The target was the MerR-like DNA binding protein from Weissella soli.

Target sequence: MGYDQANIIKSAFNSDKFQFRIGEMAAMTGVSTRQLRYWESKGIVSSIERAGEQDARVYTFSTFVRVSSIKALLDEGYTLKAAVAKTNERVAMWSLIHNFVPHLINGIAEIDGKQMLDMGMLDATTHLYAYRNDAGQVLYHQVKEEA

Starting binder sequence: MEEIIYLIYRFFFEIFGGPVSDELLREFARKFAKLAEEYFKADEEGQERVIKKMQKEFIKFMIEVFRELKQ

Folding the sequences together gives this model.
């Protein structure tokens, strides 16, 4: 019952659908357009071309994450090669959180008159919910499944 | 919703090393949460429009974060 709501909640993290032009990438990251083109020529980052668009070259959210990480590491004094290698490690960690958290939220449920986040099954018999109390703390509620 | 968005992006900045003020991040999380609610209520065409709004807000937010880093 909550899987349609889960898809809607996951769409609150619709950054996977973002497409940035090279100027927007430069403005967000501080990496010049010339440098972005250089990194693309070296295979460090990739763009996609949108059909039917004038100036159709765009970059995905995952590319934005890569560029941001490389830039931050270069600012710390890493070489480009080292920054790319360390970025690959960091992207795996970010991908876990970014792709995993929305998939942990199955929807919104009403339990005993309270709206809760449906977190899915904790184990084979236990359904997990999350809510905030009056103090704003996140708490969890478990429901045993009988069948 | 706001708290989950805040935590995801707080963790993003902890991984990637860029400081961001709590005020700026909470403002972004509130705006994104409202757009998520709008997305939830919209039909398919409305959802496409909300995604574009989310993208614009994300771009604005990241530009502001970058400007804070330069200070």
């Amino acid at each position: 019952m909550g899987y349609d709501q889960a898809n809607i909640i996951k769409s609150a993290f619709n950054s996977d659908k973002f497409q940035f032009r090279i100027g927007e990438m430069a403005a967000m990251t501080g990496v010049s357009t010339r440098q972005l083109r250089y990194w693309e020529s070296k295979g460090i980052v990739s763009s996609i071309e949108r059909a039917g668009e004038q100036d159709a070259r765009v970059y995905t959210f995952s590319t934005f994450v890569r560029v941001s990480s490389i830039k931050a590491l270069l600012d710390e004094g890493y070489t480009l090669k080292a920054a790319v290698a360390k970025t690959n490690e960091r992207v795996a960690m970010w991908s876990l959180i970014h792709n995993f958290v929305p998939h942990l939220i199955n929807g919104i449920a009403e339990i005993d008159g309270k709206q809760m986040l449906d977190m899915g099954m904790l184990d084979a018999t236990t359904h997990l919910y999350a809510y905030r109390n009056d103090a704003g703390q996140v708490l969890y509620h478990q429901v045993k499944e009988e069948a | 919703m706001e708290e989950i968005i805040y935590l995801i992006y707080r963790f993003f900045f902890e991984i990637f090393g860029g400081p961001v003020s709590d005020e700026l991040l909470r403002e972004f999380a509130r705006k994104f949460a409202k757009l998520a609610e709008e997305y939830f209520k919209a039909d398919e065409e409305g959802q496409e429009r909300v995604i574009k709004k989310m993208q614009k807000e994300f771009i604005k937010f990241m530009i502001e974060v970058f400007r804070e880093l330069k200070q």

All structures and outcomes here are computed predictions, plausible but never verified by measurement.

## Mutant 1

A binder with methionine in place of Phe16 and tryptophan in place of Met62 scored below the starting design. Phe16 had rested against target Val65, Ser69, Arg90 and Trp94, and Met62 against target Met28 and Phe64. The mutant could not be placed reliably, leaving its contacts unknown, and the start remained the working design.

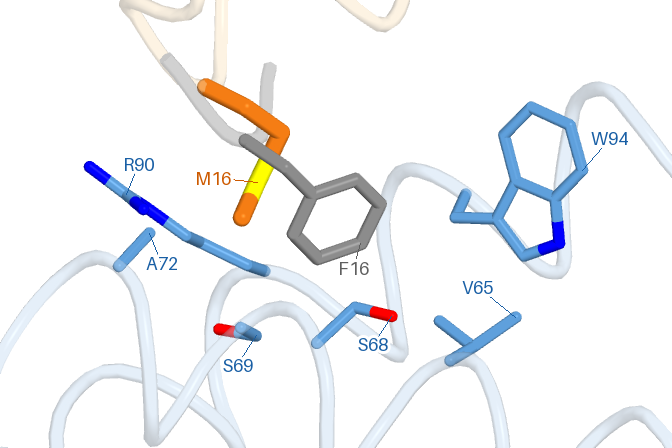
Methionine in place of Phe16 near target Val65, Arg90 and Trp94, with the old side chain gray, the new orange and target residues blue. Dashes in these pictures mark polar contacts in a single prediction; a bond that most other predictions lack is treated as absent in the text.

## Mutant 2

Threonine in place of Ile8, with phenylalanine in place of Tyr39, was predicted to be neutral. Thr8 kept target Phe13 but lost Trp94. Tyr39 had met target Ser11 and Asn14, whereas phenylalanine, lacking the hydroxyl, only grazed Asn14. The lost contacts seemed dispensable, and neither mutation was kept.

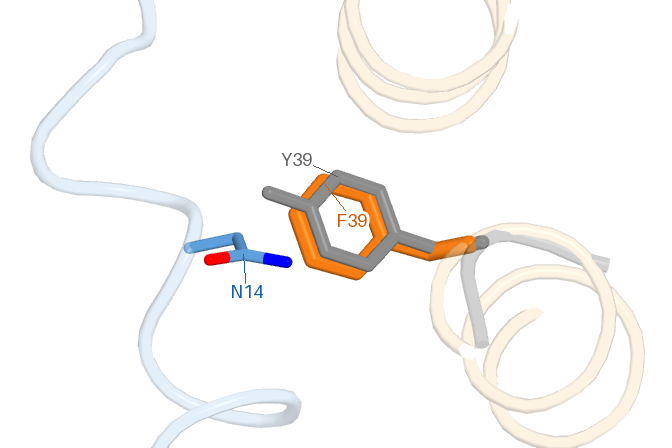
Phenylalanine in place of Tyr39, beside target Asn14.

## Mutant 3

Valine in place of Phe32 and threonine in place of Gln55 came out far behind in the prediction. Phe32 had covered target Ala12 and Phe18, while Gln55 had lain along target Phe18 and Phe20 and hydrogen-bonded to the Gln19 backbone. Threonine may be too short for that bond, but no dependable binding mode emerged to confirm this.

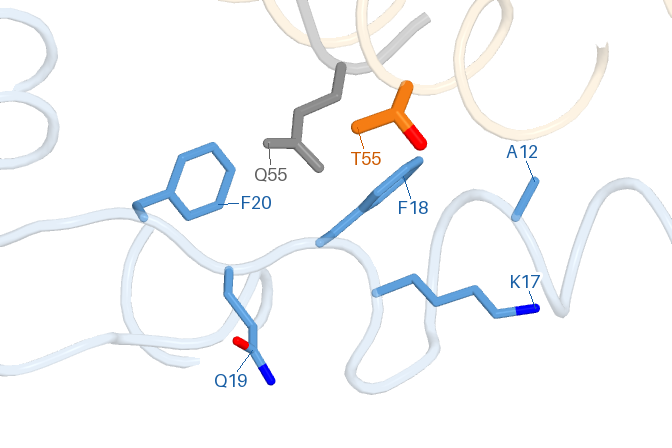
Threonine in place of Gln55, near target Phe18, Gln19 and Phe20.

## Mutant 4

With leucine in place of Phe12 and glutamine in place of Phe66, the binder far outperformed the working design in silico. Leucine preserved the nonpolar contacts with target Val65 and Trp94. Phe66 had sat against target Thr29 and Gly30; Gln66 met Met28 and Thr29 and hydrogen-bonded to the Met28 backbone. An amide may suit this helix end, where backbone carbonyls are often available, though either mutation could explain the gain. Binder Ile4 lost target Ile105. Both mutations were carried forward.

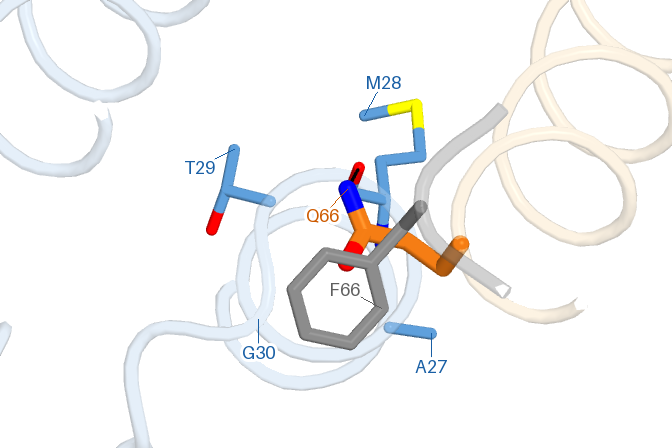
Glutamine in place of Phe66, near target Met28, Thr29 and Gly30.

## Mutant 5

The calculation strongly disfavored tryptophan in place of Ile15 together with valine in place of Gln55. Like isoleucine, Trp15 touched target Met93 and hydrogen-bonded with Arg90, and it also reached Trp94. Val55 stayed against target Phe18 and Phe20, but its side chain could not bond to the Gln19 backbone. That loss plausibly mattered, as might the bulky indole or the contacts shed by binder Met1, Ile8 and Phe40.

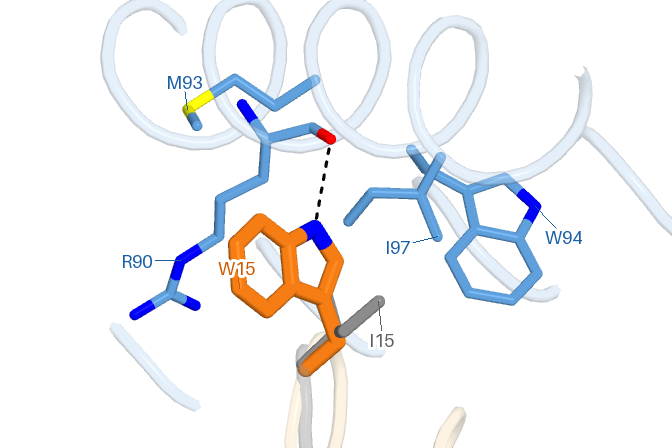
Tryptophan in place of Ile15, near target Arg90, Met93 and Trp94.

## Mutant 6

Isoleucine in place of Phe11 and phenylalanine in place of Ile15 scored level with the working design and were not retained. Position 11 gave up target Ile97 and only brushed Trp94. Phe15 kept target Met93 and picked up Ile97 but lost the Arg90 hydrogen bond, so the changes may have offset each other.

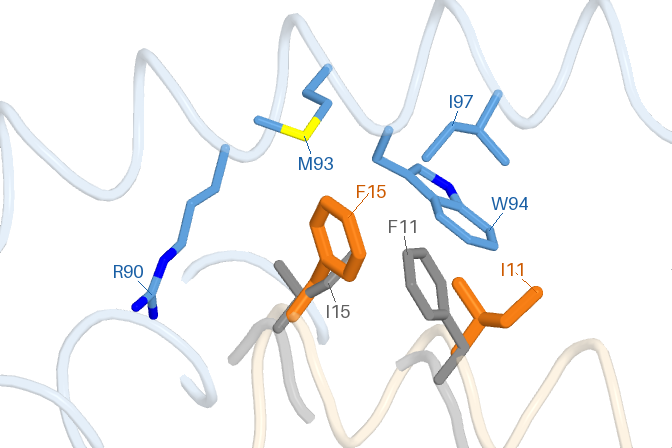
Phenylalanine in place of Ile15 and isoleucine in place of Phe11, near target Met93, Trp94 and Ile97.

## Mutant 7

Isoleucine in place of Phe16, with methionine in place of Phe32, was predicted to be beneficial. Phe16 had spanned target Val65, Ser69, Arg90, Val91 and Trp94; the smaller Ile16 touched Ser68 and hydrogen-bonded through its own backbone to Arg90. Met32 left target Ala12 and Phe18 without finding a lasting partner. The new bond may have helped, although the contacts do not fully explain the gain. This became the working design.

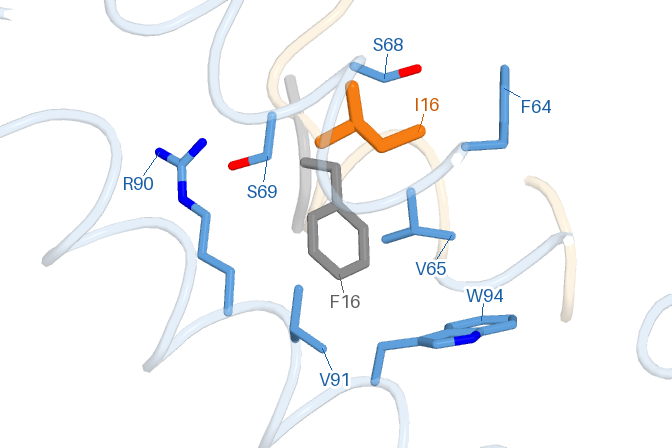
Isoleucine in place of Phe16, near target Ser68, Ser69 and Arg90.

## Mutant 8

Phenylalanine in place of Met1 and isoleucine in place of Phe11 left the prediction essentially unchanged. Phe1 kept target Ile8 and added Ile9, while Ile11 kept target Ile97 but lost Trp94. New contacts elsewhere, including binder Ile4 with target Phe13, brought no net advantage, and the working design stood.

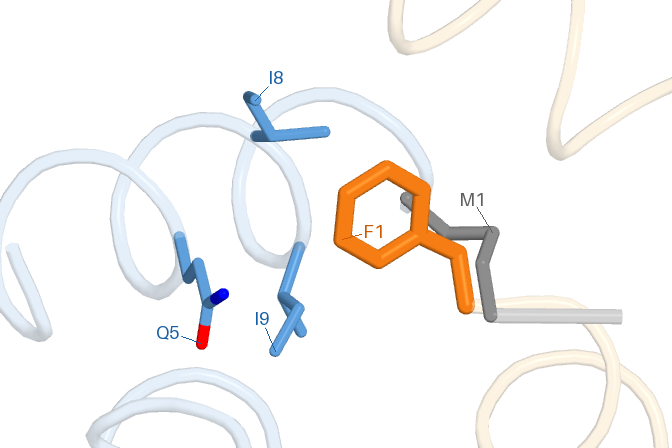
Phenylalanine in place of Met1, near target Gln5, Ile8 and Ile9.

## Mutant 9

Valine in place of Gly18 and methionine in place of Ile63 came out ahead in the prediction. The loop glycine had made no persistent contact, and valine only skimmed target Ser68. Met63 touched target Ala27, as isoleucine had. The benefit may have been indirect, since binder Met1, Ile8 and Tyr9 gained target Ile9, Trp94 and Phe61, respectively, although binder Ile16 lost target Ser68. Both mutations joined the working design.

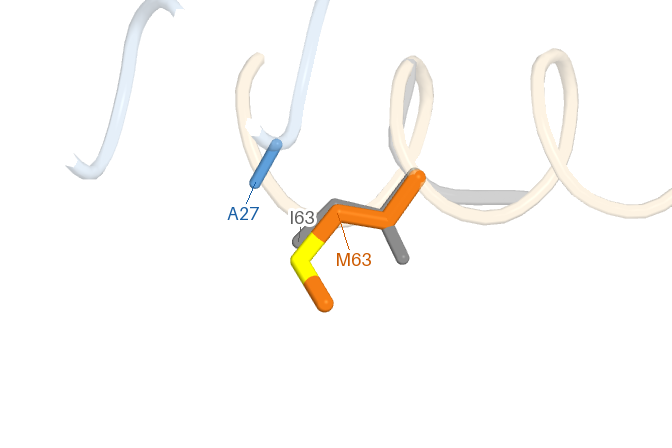
Methionine in place of Ile63, beside target Ala27.

## Mutant 10

Serine in place of Tyr9 and tryptophan in place of Met62 underperformed heavily in silico. The small serine lost target Phe61. Trp62 retained target Met28 and Phe64 and added a hydrogen bond to the Met28 backbone, but the binder shifted, and its Met1 and Ile4 left target Ile9. The rigid indole may have fitted poorly where flexible methionine had sat, though losing the tyrosine could also have contributed.

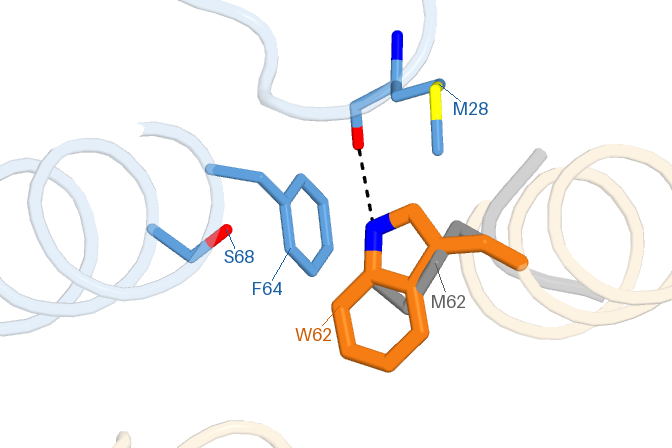
Tryptophan in place of Met62, near target Met28, Phe64 and Ser68.

## Mutant 11

Leucine in place of Phe40 and histidine in place of Phe58 scored below the working design. Leu40 held target Ile8 but lost Asn7. Phe58 had nestled among target Phe18, Phe20, Met28, Phe61 and Phe64, and histidine lost Phe18 and Met28. A smaller, more polar ring probably suited this hydrophobic pocket less well.

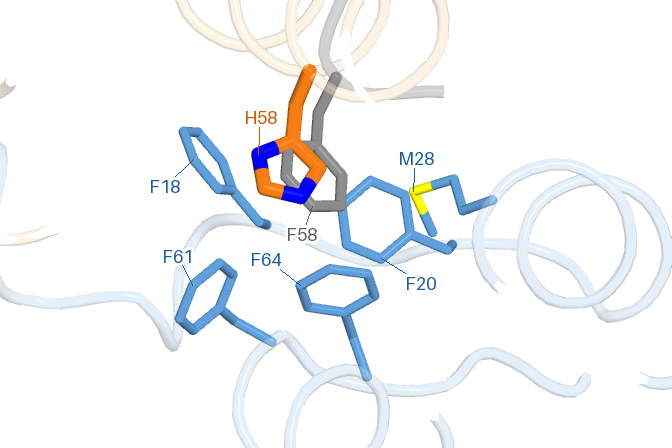
Histidine in place of Phe58, among target Phe18, Phe20, Met28, Phe61 and Phe64.

## Mutant 12

The calculation was indifferent to lysine in place of binder Ile8 with glutamate in place of Phe40. Lys8 lost target Phe13, kept Trp94, and hydrogen-bonded to Ser15 and the Ala12 backbone. Glu40 kept target Asn7 and traded target Ile8 for a hydrogen bond to Ser11. Polar bonds apparently compensated for lost nonpolar contact, and neither mutation was adopted.

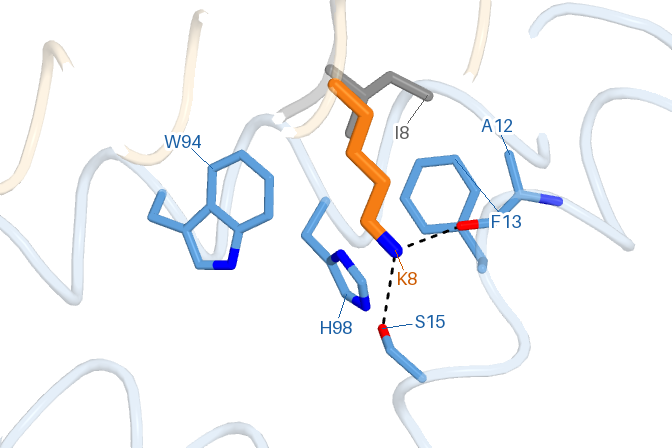
Lysine in place of binder Ile8, near target Ala12, Ser15 and Trp94.

## Mutant 13

Histidine in place of Ile51 and leucine in place of Met63 were predicted to be neutral and were set aside. His51 still lay against target Lys17 and Phe18, and Leu63 against target Ala27. Binder Tyr39 lost target Asn14 and its hydrogen bond to Lys17 at no evident cost.

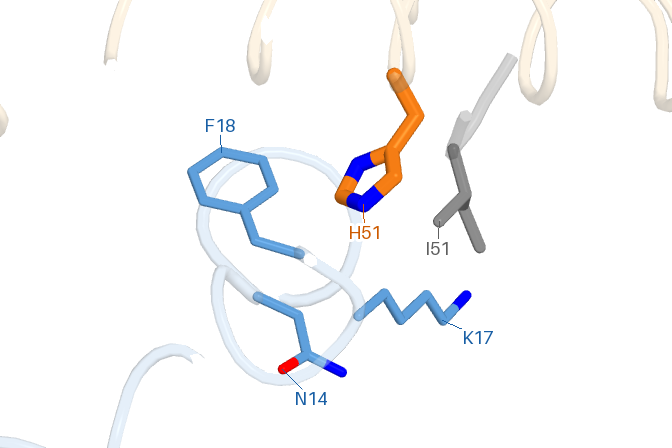
Histidine in place of Ile51, near target Asn14, Lys17 and Phe18.

## Mutant 14

Glutamate in place of Tyr39 and threonine in place of Phe40 came out about even with the working design, which stayed unchanged. Tyr39 had touched target Ser11 and Asn14 and hydrogen-bonded to Lys17; glutamate bonded to Ser11 and Asn14 instead. Thr40 preserved contact with target Asn7 and Ile8. This largely polar surface did not appear to need aromatic partners.

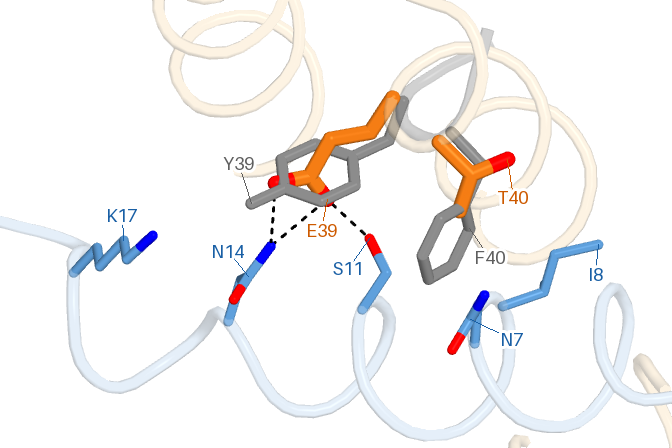
Glutamate in place of Tyr39 and threonine in place of Phe40, near target Asn7, Ser11 and Asn14.

## Mutant 15

Arginine in place of Phe58, with glutamine in place of Met62, was predicted to be highly deleterious. The original side chains had shared target Met28 and Phe64, and the mutant had no trustworthy placement. Burying charged and polar groups in that hydrophobic patch was probably too costly.

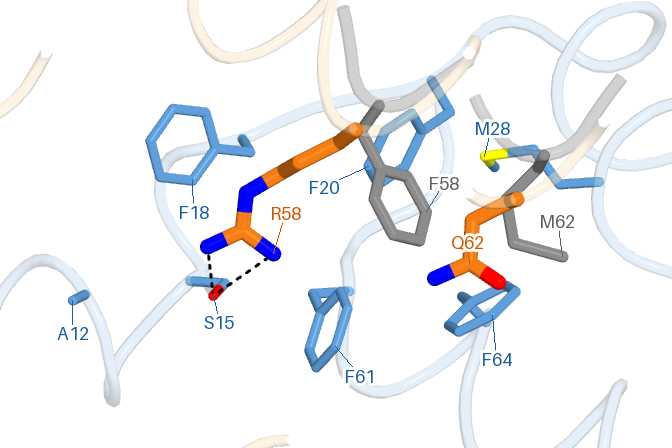
Arginine in place of Phe58 and glutamine in place of Met62, near target Phe20, Met28 and Phe64.

## Mutant 16

Valine in place of binder Ile8 and methionine in place of Phe11 scored on a par with the working design and were not kept. Val8 retained target Phe13 and Trp94 and added Val101. Met11 reached target Ile97, whereas Phe11 by then had no stable partner. Binder Tyr9 and Ile15 lost target Phe61 and Trp94, respectively, perhaps cancelling these gains.

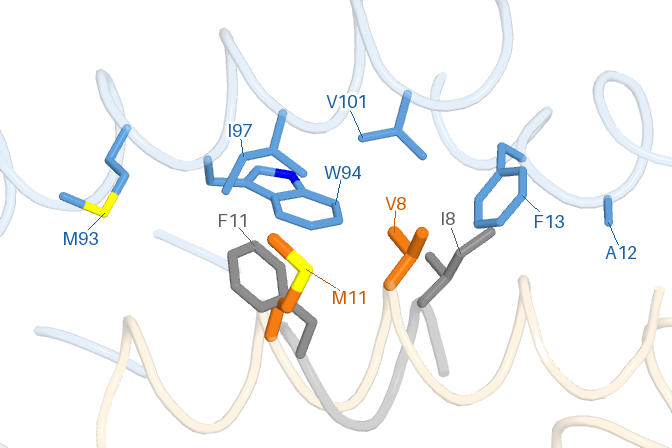
Valine in place of binder Ile8 and methionine in place of Phe11, near target Phe13, Trp94, Ile97 and Val101.

## Mutant 17

Lysine in place of Ile4 and arginine in place of Gln66 roughly matched the working design in silico, without replacing it. Lys4 kept target Ile9, reached Ile105 and hydrogen-bonded to Gln5. Arg66 moved its hydrogen bond from the backbone of target Met28 to that of Thr29, but sat near target Lys71, whose like charge may have offset any benefit.

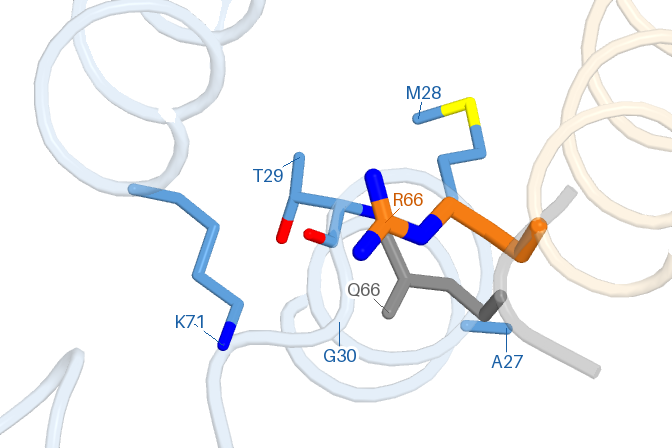
Arginine in place of Gln66, near target Met28, Thr29 and Lys71.

## Mutant 18

Tyrosine in place of Gln55 and arginine in place of Phe58 were strongly disfavored by the calculation. No reliable complex emerged. Plausibly, tyrosine could not reproduce glutamine's bond to the target Gln19 backbone, and arginine brought charge to the aromatic pocket that Phe58 had filled.

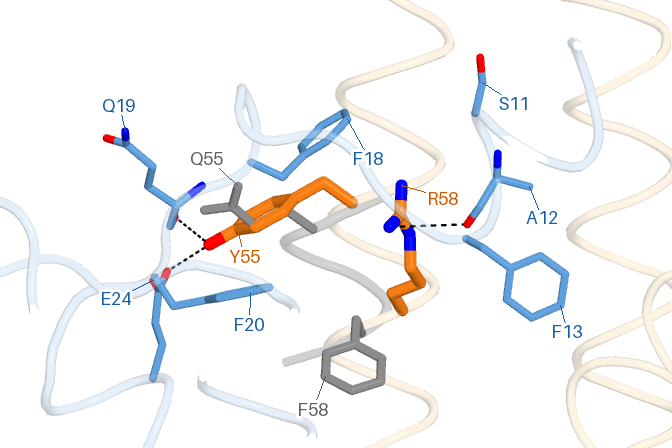
Arginine in place of Phe58 and tyrosine in place of Gln55, near target Phe18, Gln19 and Phe20.

## What the predictions favored

The best design was mutant 9, which scored far above the start and carried the new residues Leu12, Ile16, Val18, Met32, Met63 and Gln66.

Final binder sequence: MEEIIYLIYRFLFEIIGVPVSDELLREFARKMAKLAEEYFKADEEGQERVIKKMQKEFIKFMMEVQRELKQ

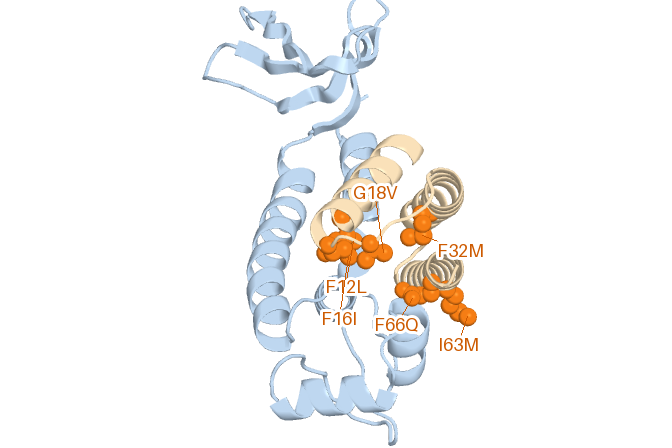
The whole final complex, with the target pale blue, the binder pale orange and side chains differing from the start as orange spheres.

Because mutations came in pairs, preferences at single positions remain inferences. The predictions chiefly favored phenylalanine at binder position 58 and flexible, nonpolar methionine at 62, against the target's Met28 and its cluster of phenylalanines. Beside them, they favored glutamine at 55, bonded to the target Gln19 backbone.

The best design also set aliphatic side chains at 12, 15 and 16 along the target surface around Val65, Arg90 and Trp94, with binder backbone hydrogen bonds to Arg90. At 66, a polar side chain able to bond to the target backbone appeared suitable. Binder positions 1, 4, 8, 11, 39, 40 and 51 tolerated substitution, and extra contacts there brought no clear gain.

The calculations argued against polar or charged residues at 58, tryptophan or glutamine at 62, and threonine, valine or tyrosine at 55, since every mutant containing one of these came out behind.